Substitutions in a minibinder directed at ribose-phosphate pyrophosphokinase

The target is a ribose-phosphate pyrophosphokinase from Sphingosinicellaceae, and the sequence used here may represent a single domain of it. The site is a largely helical surface that mixes aromatic, small and polar residues. The binder is a minibinder of 69 residues with three helices. None of the binders was made or assayed, so all structures and binding effects are computed predictions.

Target sequence: MDELEAYLIAAAKVRESVTYGEVFAAFGLPFQRFQVGALCAALDSVDQVQRGKDRPELAVLVVRGSDRLPGQGWWLSKHPAQAEWTGPFVGPAAAAYVRDIQRRTFDWWETADADG

Starting binder sequence: SDGLTQEEIEAEVKDYFIRNKRRLADMSVEEIQALVRGFKREGTKLAIKIAESLELFLRLAKKVPLPNQ

The predicted pose of the binder on its target:
Amino acid sequence: MDELEAYLIAAAKVRESVTYGEVFAAFGLPFQRFQVGALCAALDSVDQVQRGKDRPELAVLVVRGSDRLPGQGWWLSKHPAQAEWTGPFVGPAAAAYVRDIQRRTFDWWETADADG
Amino acid sequence: SDGLTQEEIEAEVKDYFIRNKRRLADMSVEEIQALVRGFKREGTKLAIKIAESLELFLRLAKKVPLPNQ
Repeated sequence: MDELEAYLIAAAKVRESVTYGEVFAAFGLPFQRFQVGALCAALDSVDQVQRGKDRPELAVLVVRGSDRLPGQGWWLSKHPAQAEWTGPFVGPAAAAYVRDIQRRTFDWWETADADG
Repeated sequence: SDGLTQEEIEAEVKDYFIRNKRRLADMSVEEIQALVRGFKREGTKLAIKIAESLELFLRLAKKVPLPNQ
């Protein structure tokens, strides 16, 4: 299992989102804005693995410290689900949308944890 | 290119990764390492930032040891 995947699964099991800065810190790296794109590409790779295993995607758990919403790269990278969202990428409607996705992810891992 | 501000460089690196993430996911470690060498050889600030971000992608998207090493 990829270390980034394992880190996010652990977060999902405790029902927590994590910030981009916290991800960098977990891997021993200073936060640098120019590397957020590479992190987003790695998160897309993690989500491809989850889809291949019929598990919820995990990139939605990685959020900005300021508003706890995913960055622009997340909003722009989703194909059919992004087409469903026609609202802004910030604010209470965006937050409710993201929180619902995260809640379903957390609920899934709670069930998987109980089954062993 | 070399005349870009720091903010413009950060935006260009982000755009590179958004446009290329599916391609990068399908490339081998060696193919990505060849890109890294090419960007380092080019040597502009933008190219070096792209190379550094490709190295980070290799670490995060491929099996690598935990950060305590």

Each variant is built from, and compared with, the best design so far, called the reference. The starting binder is the first reference, and all substitutions are in the binder.

The first variant is Leu56Gly+Pro67Ile. Leu56, in helix 3, rests against target Phe24, Gln35 and Ala38, whereas the loop residue Pro67 has no persistent target contact. Predicted affinity falls sharply, and the variant is set aside. It cannot be placed reliably on the target. Glycine removes a nonpolar side chain and tends to destabilize helices, which makes position 56 the likelier cause, although the two substitutions are not separated.

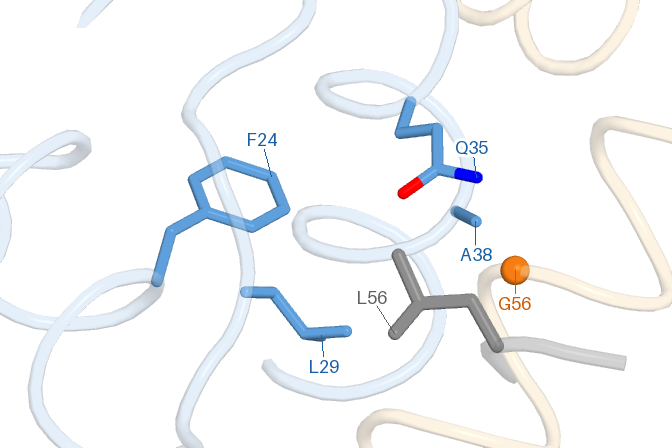
Leu56Gly overlaid on the reference pose, with the old side chain in gray, the new residue in orange and target Phe24, Leu29, Gln35 and Ala38 in blue. The close-ups each come from a single predicted structure, whose polar contacts are dashed; some don't hold up in repeat predictions, and the text doesn't count them.

In Lys21Ala+Lys49Gln, the replaced lysines lie against target Ala41 and Asp44 (Lys21, helix 1) and target Phe34 (Lys49, helix 3). For binding, the pair is predicted to be highly beneficial, and it becomes the reference. Ala21 keeps the Ala41 contact and Gln49 stays on Phe34. Elsewhere, binder Ile18 meets target Gly73, and binder Glu52 gains a backbone hydrogen bond to target Gln35. Removing long, charged side chains from beside nonpolar residues may allow a closer fit, but neither substitution can be credited alone.

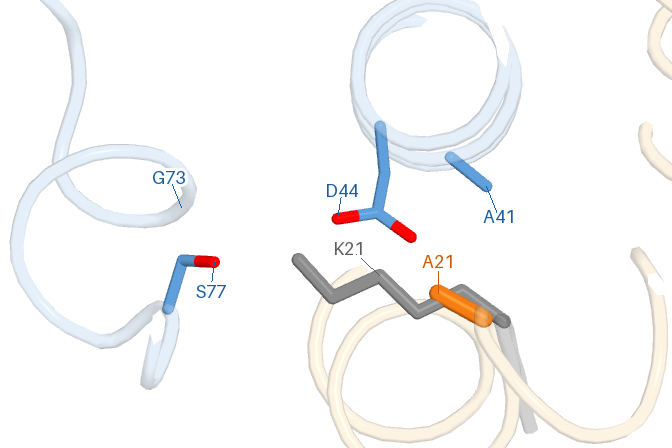
Lys21Ala with target Ala41, Asp44, Gly73 and Ser77.

Gln49Ile+Arg59Ile alters helix 3, where Gln49 contacts target Phe34 and Arg59 now forms a salt bridge with target Glu3. Modelled target engagement is greatly reduced relative to the reference, which is retained. Ile49 still meets Phe34, but Ile59 has no lasting contact, and binder Glu52 loses its interactions with target Phe34 and Gln35. Isoleucine branches close to the backbone, so placing two in one helix may disturb how it sits.

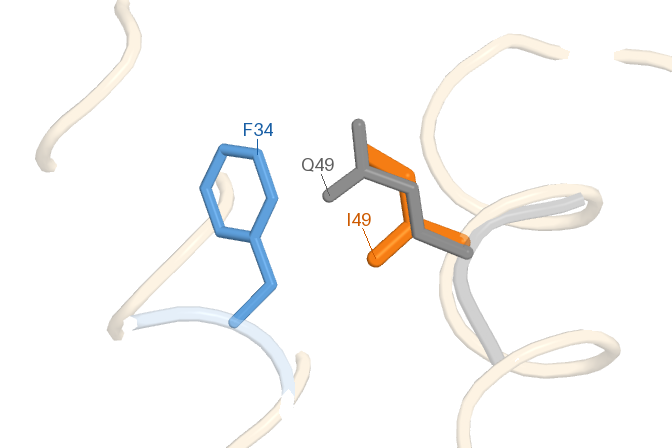
Gln49Ile beside target Phe34.

Arg59Leu+Lys63Gly replaces the same salt-bridging arginine, together with a loop lysine that lies against target Asp2. Predicted affinity rises, and both substitutions are carried forward. Leu59 only grazes target Met1, Phe27 and Leu29, Gly63 brushes Met1, and binder Ile18 loses its packing against target Gly73 and Leu76. These contacts do not explain the gain, though they suggest that the salt bridge is dispensable.

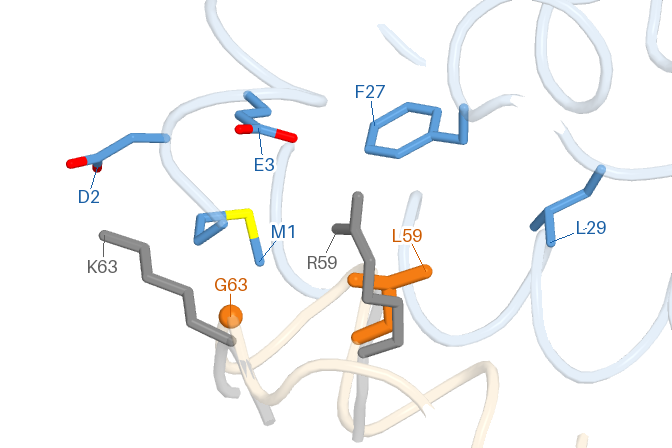
Arg59Leu+Lys63Gly with target Met1, Asp2, Glu3, Phe27 and Leu29.

Lys14Phe changes a helix 1 residue that donates a hydrogen bond to target Gln72. The substitution is predicted to benefit binding and joins the reference. Phe14 lies against target Gly37, Gln72 and Gly73, while binder Phe17 loses a contact with target Ala41. Glycines leave the target backbone exposed, and an uncharged, nonpolar side chain probably covers such a surface better than lysine does.

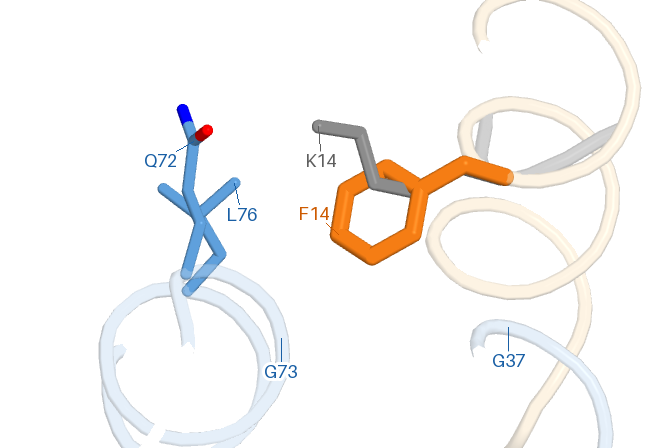
Lys14Phe with target Gly37, Gln72, Gly73 and Leu76.

Ala21Tyr+Leu56Gly replaces the alanine on target Ala41 and the leucine on target Phe24, Gln35 and Ala38. Computed engagement is far below that of the reference, and neither substitution is kept. Tyr21 reaches target Ala41 and Asp44, but Gly56 only skims target Leu29 and Gln35. New contacts from binder Leu60 and Leu66 to Leu29 evidently do not compensate. Both variants containing Gly56 fare badly, which points to the missing leucine without clearing the tyrosine.

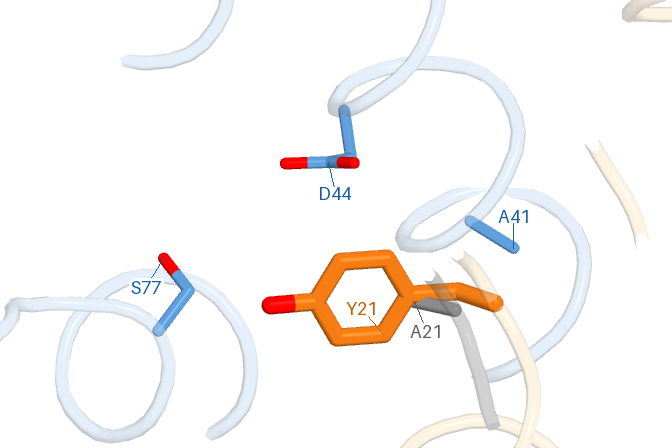
Ala21Tyr with target Ala41, Asp44 and Ser77.

In Gln49Phe+Leu59Phe, the outgoing glutamine touches target Phe34 and the leucine makes marginal contact with target Leu29. Predicted affinity is essentially flat, so the reference stands. Phe49 lies on Phe34, Phe59 settles against target Phe27 and Leu29, and binder Phe17 regains target Ala41. There appears to be room for aromatic rings here, but the added contact brings no evident advantage.

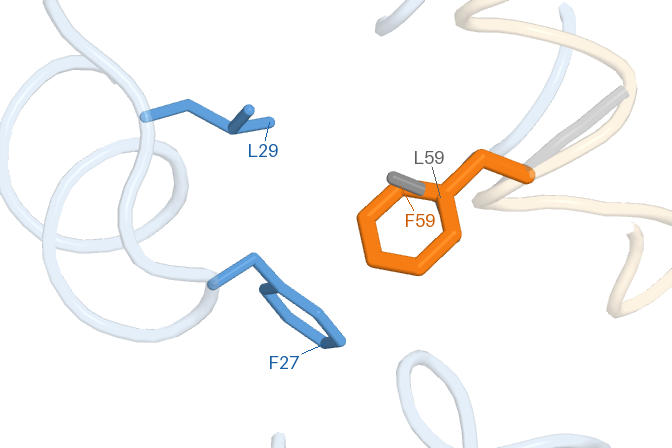
Leu59Phe with target Phe27 and Leu29.

Leu60Ser changes a helix 3 residue that sits among target Phe27, Leu39 and Ala42. For binding, it is predicted to be very harmful, and the leucine stays. No dependable bound arrangement emerges. Serine is short and polar, and probably leaves this hydrophobic patch unfilled.

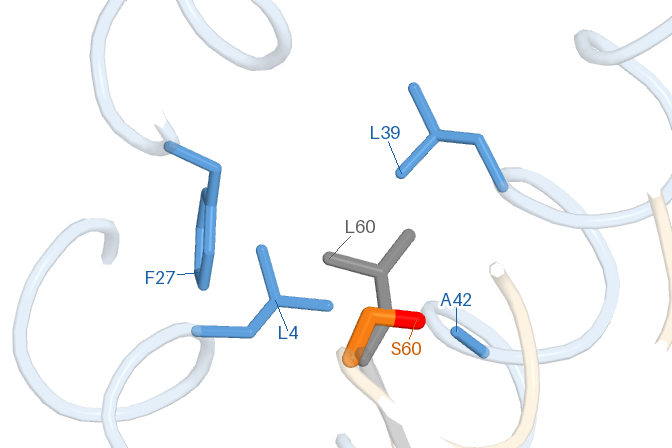
Leu60Ser overlaid on the reference pose, with target Leu4, Phe27, Leu39 and Ala42.

Ser53Trp replaces a helix 3 serine that is hydrogen bonded to the backbone of target Phe34. Expected engagement is much weaker than for the reference, which is unchanged. The variant has no well-defined position on the target. The serine lies close to the target backbone, so the bulky indole likely prevents the helices from meeting.

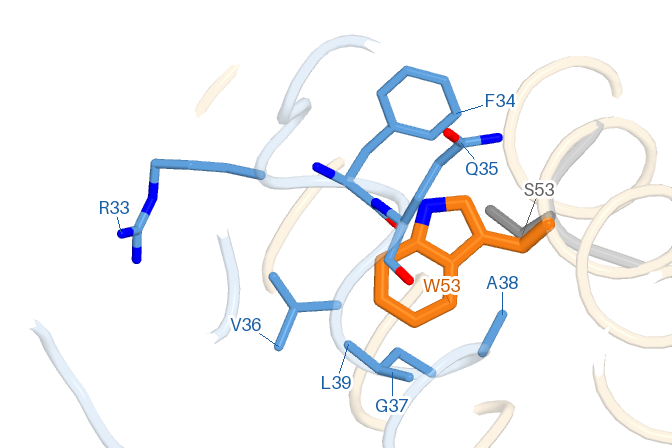
Ser53Trp overlaid on the reference pose, with target residues Arg33 through Leu39.

Glu10Gln removes the charge from a helix 1 residue lying against target Arg33 and Phe34. Predicted affinity holds about level, and Glu10 is retained. Gln10 keeps both contacts. Binder Phe17 picks up target Ala41, binder Ala61 forms a backbone hydrogen bond with target Met1, and binder Ser53 loses its bond to Phe34. Although Glu10 forms a salt bridge with Arg33 in the starting design, its charge seems to matter little here.

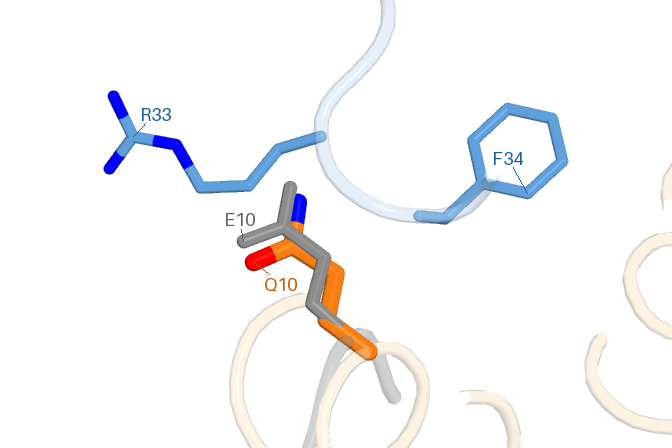
Glu10Gln with target Arg33 and Phe34.

Phe17Ile+Phe57Asp replaces rings that cover target Gly37 and Ala38 (Phe17, helix 1) and Ala41 and Ala42 (Phe57, helix 3). The pair is predicted to harm binding severely and is not adopted. Its placement is too uncertain to assign contacts. A carboxylate facing alanines would shed water without gaining a partner, so Asp57 is a plausible cause, though Ile17 may contribute.

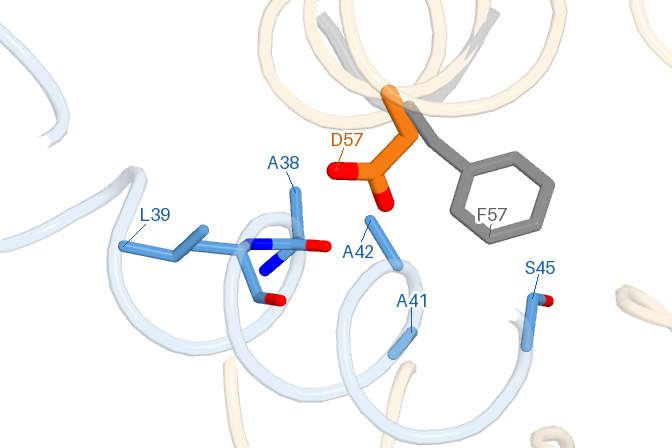
Phe57Asp overlaid on the reference pose, with target Ala38, Leu39, Ala41, Ala42 and Ser45.

Tyr16Phe+Lys40Arg alters residues in helices 1 and 2 that have no consistent contact with the target. Modelled engagement is comparable to that of the reference, which remains in place. The new residues also stay clear of the target, as might be expected of conservative changes outside the interface.

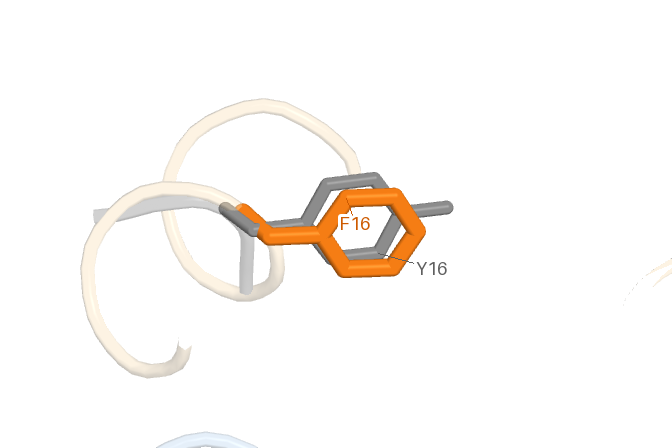
Tyr16Phe, with no target residue near enough to be drawn.

Ala34Arg changes another helix 2 position lacking a stable target contact. Predicted affinity hardly moves, and the alanine is kept. The arginine finds no steady partner on the target and presumably points into solvent.

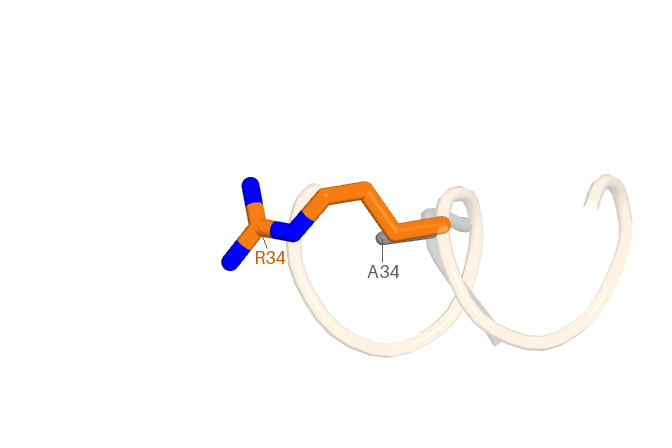
Ala34Arg, with no target residue within drawing range.

Phe17Leu+Ala25Thr lies in helix 1, where Phe17 covers target Gly37 and Ala38, and Ala25 just reaches target Ser45 and Gln48. For binding, the pair is predicted to be inconsequential, and it is not carried forward. Leu17 covers the same residues as the ring, and Thr25 rests on Ser45. Position 17 thus appears to accept nonpolar bulk without needing aromaticity.

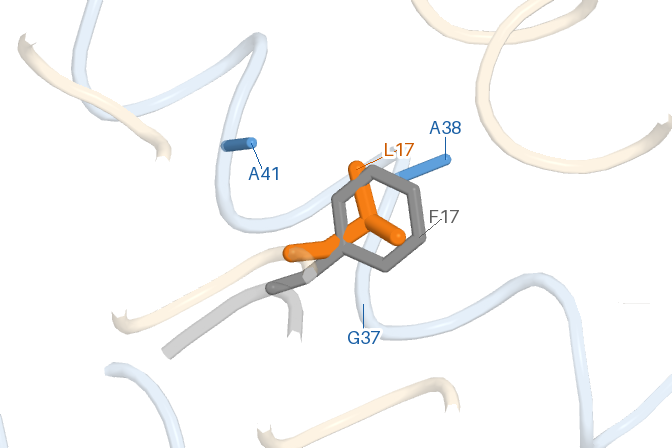
Phe17Leu with target Gly37, Ala38 and Ala41.

In Ile18Lys+Leu60Ile, the original isoleucine of helix 1 lightly touches target Gly73 and Leu76, and the leucine contacts target Phe27, Leu39 and Ala42. Computed engagement is reduced relative to the reference, which is kept. Lys18 only grazes Leu76. Ile60 retains the leucine's partners and adds target Leu4, binder Leu56 reaches target Leu29, and binder Ile60 and Ala61 form backbone hydrogen bonds with target Met1. These additions do not account for the decline, which might reflect a charge near Leu76 or a beta-branched residue in helix 3.

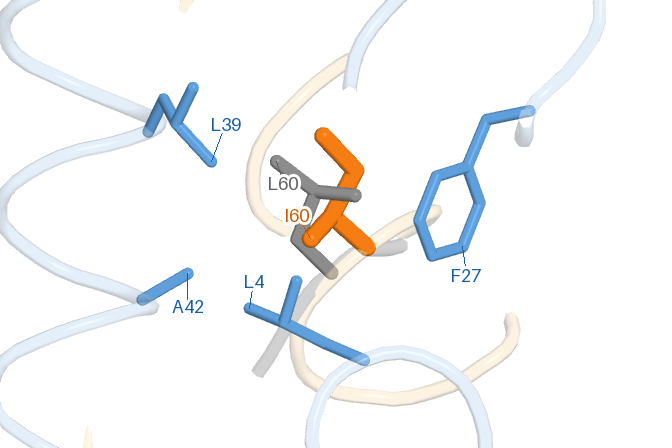
Leu60Ile with target Leu4, Phe27, Leu39 and Ala42.

Phe14Leu+Glu52Gly replaces the ring on target Gly37, Gln72 and Gly73 and a helix 3 glutamate lying against target Phe34. Predicted affinity is about the same, and the reference stands. Leu14 only brushes the two glycines, and Gly52 scarcely reaches target Gln35. Binder Phe17 and Ile18 gain contacts with target Ala41 and Leu76, respectively, while binder Ser53 loses its hydrogen bond. The earlier gain at position 14 may therefore owe more to replacing lysine with a nonpolar residue than to the ring itself.

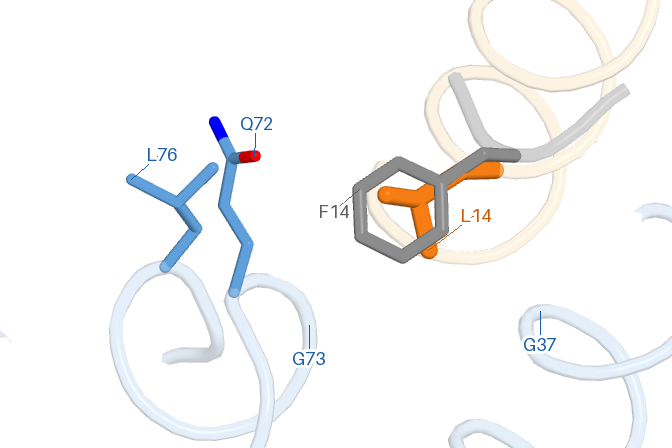
Phe14Leu with target Gly37, Gln72, Gly73 and Leu76.

The best design overall carries Lys14Phe+Lys21Ala+Lys49Gln+Arg59Leu+Lys63Gly. Its predicted binding is far better than that of the starting binder, and its interface is modelled with confidence.

Final binder sequence: SDGLTQEEIEAEVFDYFIRNARRLADMSVEEIQALVRGFKREGTKLAIQIAESLELFLLLAKGVPLPNQ

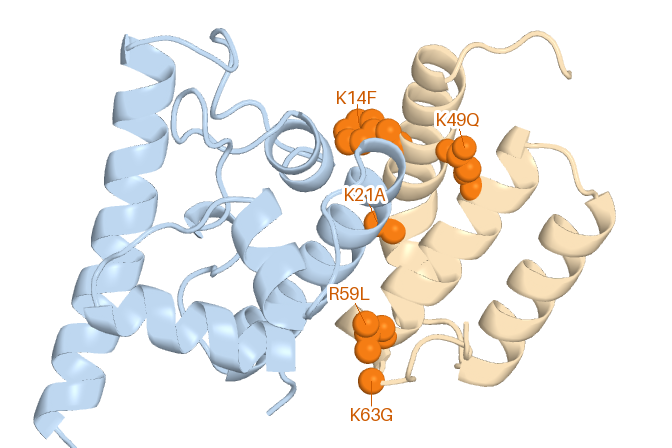
The final complex, with the target in pale blue, the binder in pale orange and the side chains that differ from the start as orange spheres.

The predictions favor a largely nonpolar face formed by binder helices 1 and 3. At its center, Leu60 meets target Phe27, Leu39 and Ala42, Leu56 meets target Phe24, Gln35 and Ala38, and Phe57 covers target Ala41 and Ala42. The evidence is most direct for Leu60, because the other two change only in pairs. Binder positions 14 and 17 accept phenylalanine or leucine over the target's glycines and alanines. Position 53 appears to need a small residue more than it needs serine's hydrogen bond.

Around this center, the predictions favor uncharged binder residues over the original lysines and arginine: Ala21 together with Gln49, and Leu59 together with Gly63. Neutralizing position 10, adding rings at 49 and 59, or making the changes examined outside the interface has little computed effect. The changes to avoid are serine at 60, tryptophan at 53 and, on the evidence of paired substitutions, glycine at 56, aspartate at 57 with isoleucine at 17, isoleucines at both 49 and 59, and lysine at 18 with isoleucine at 60.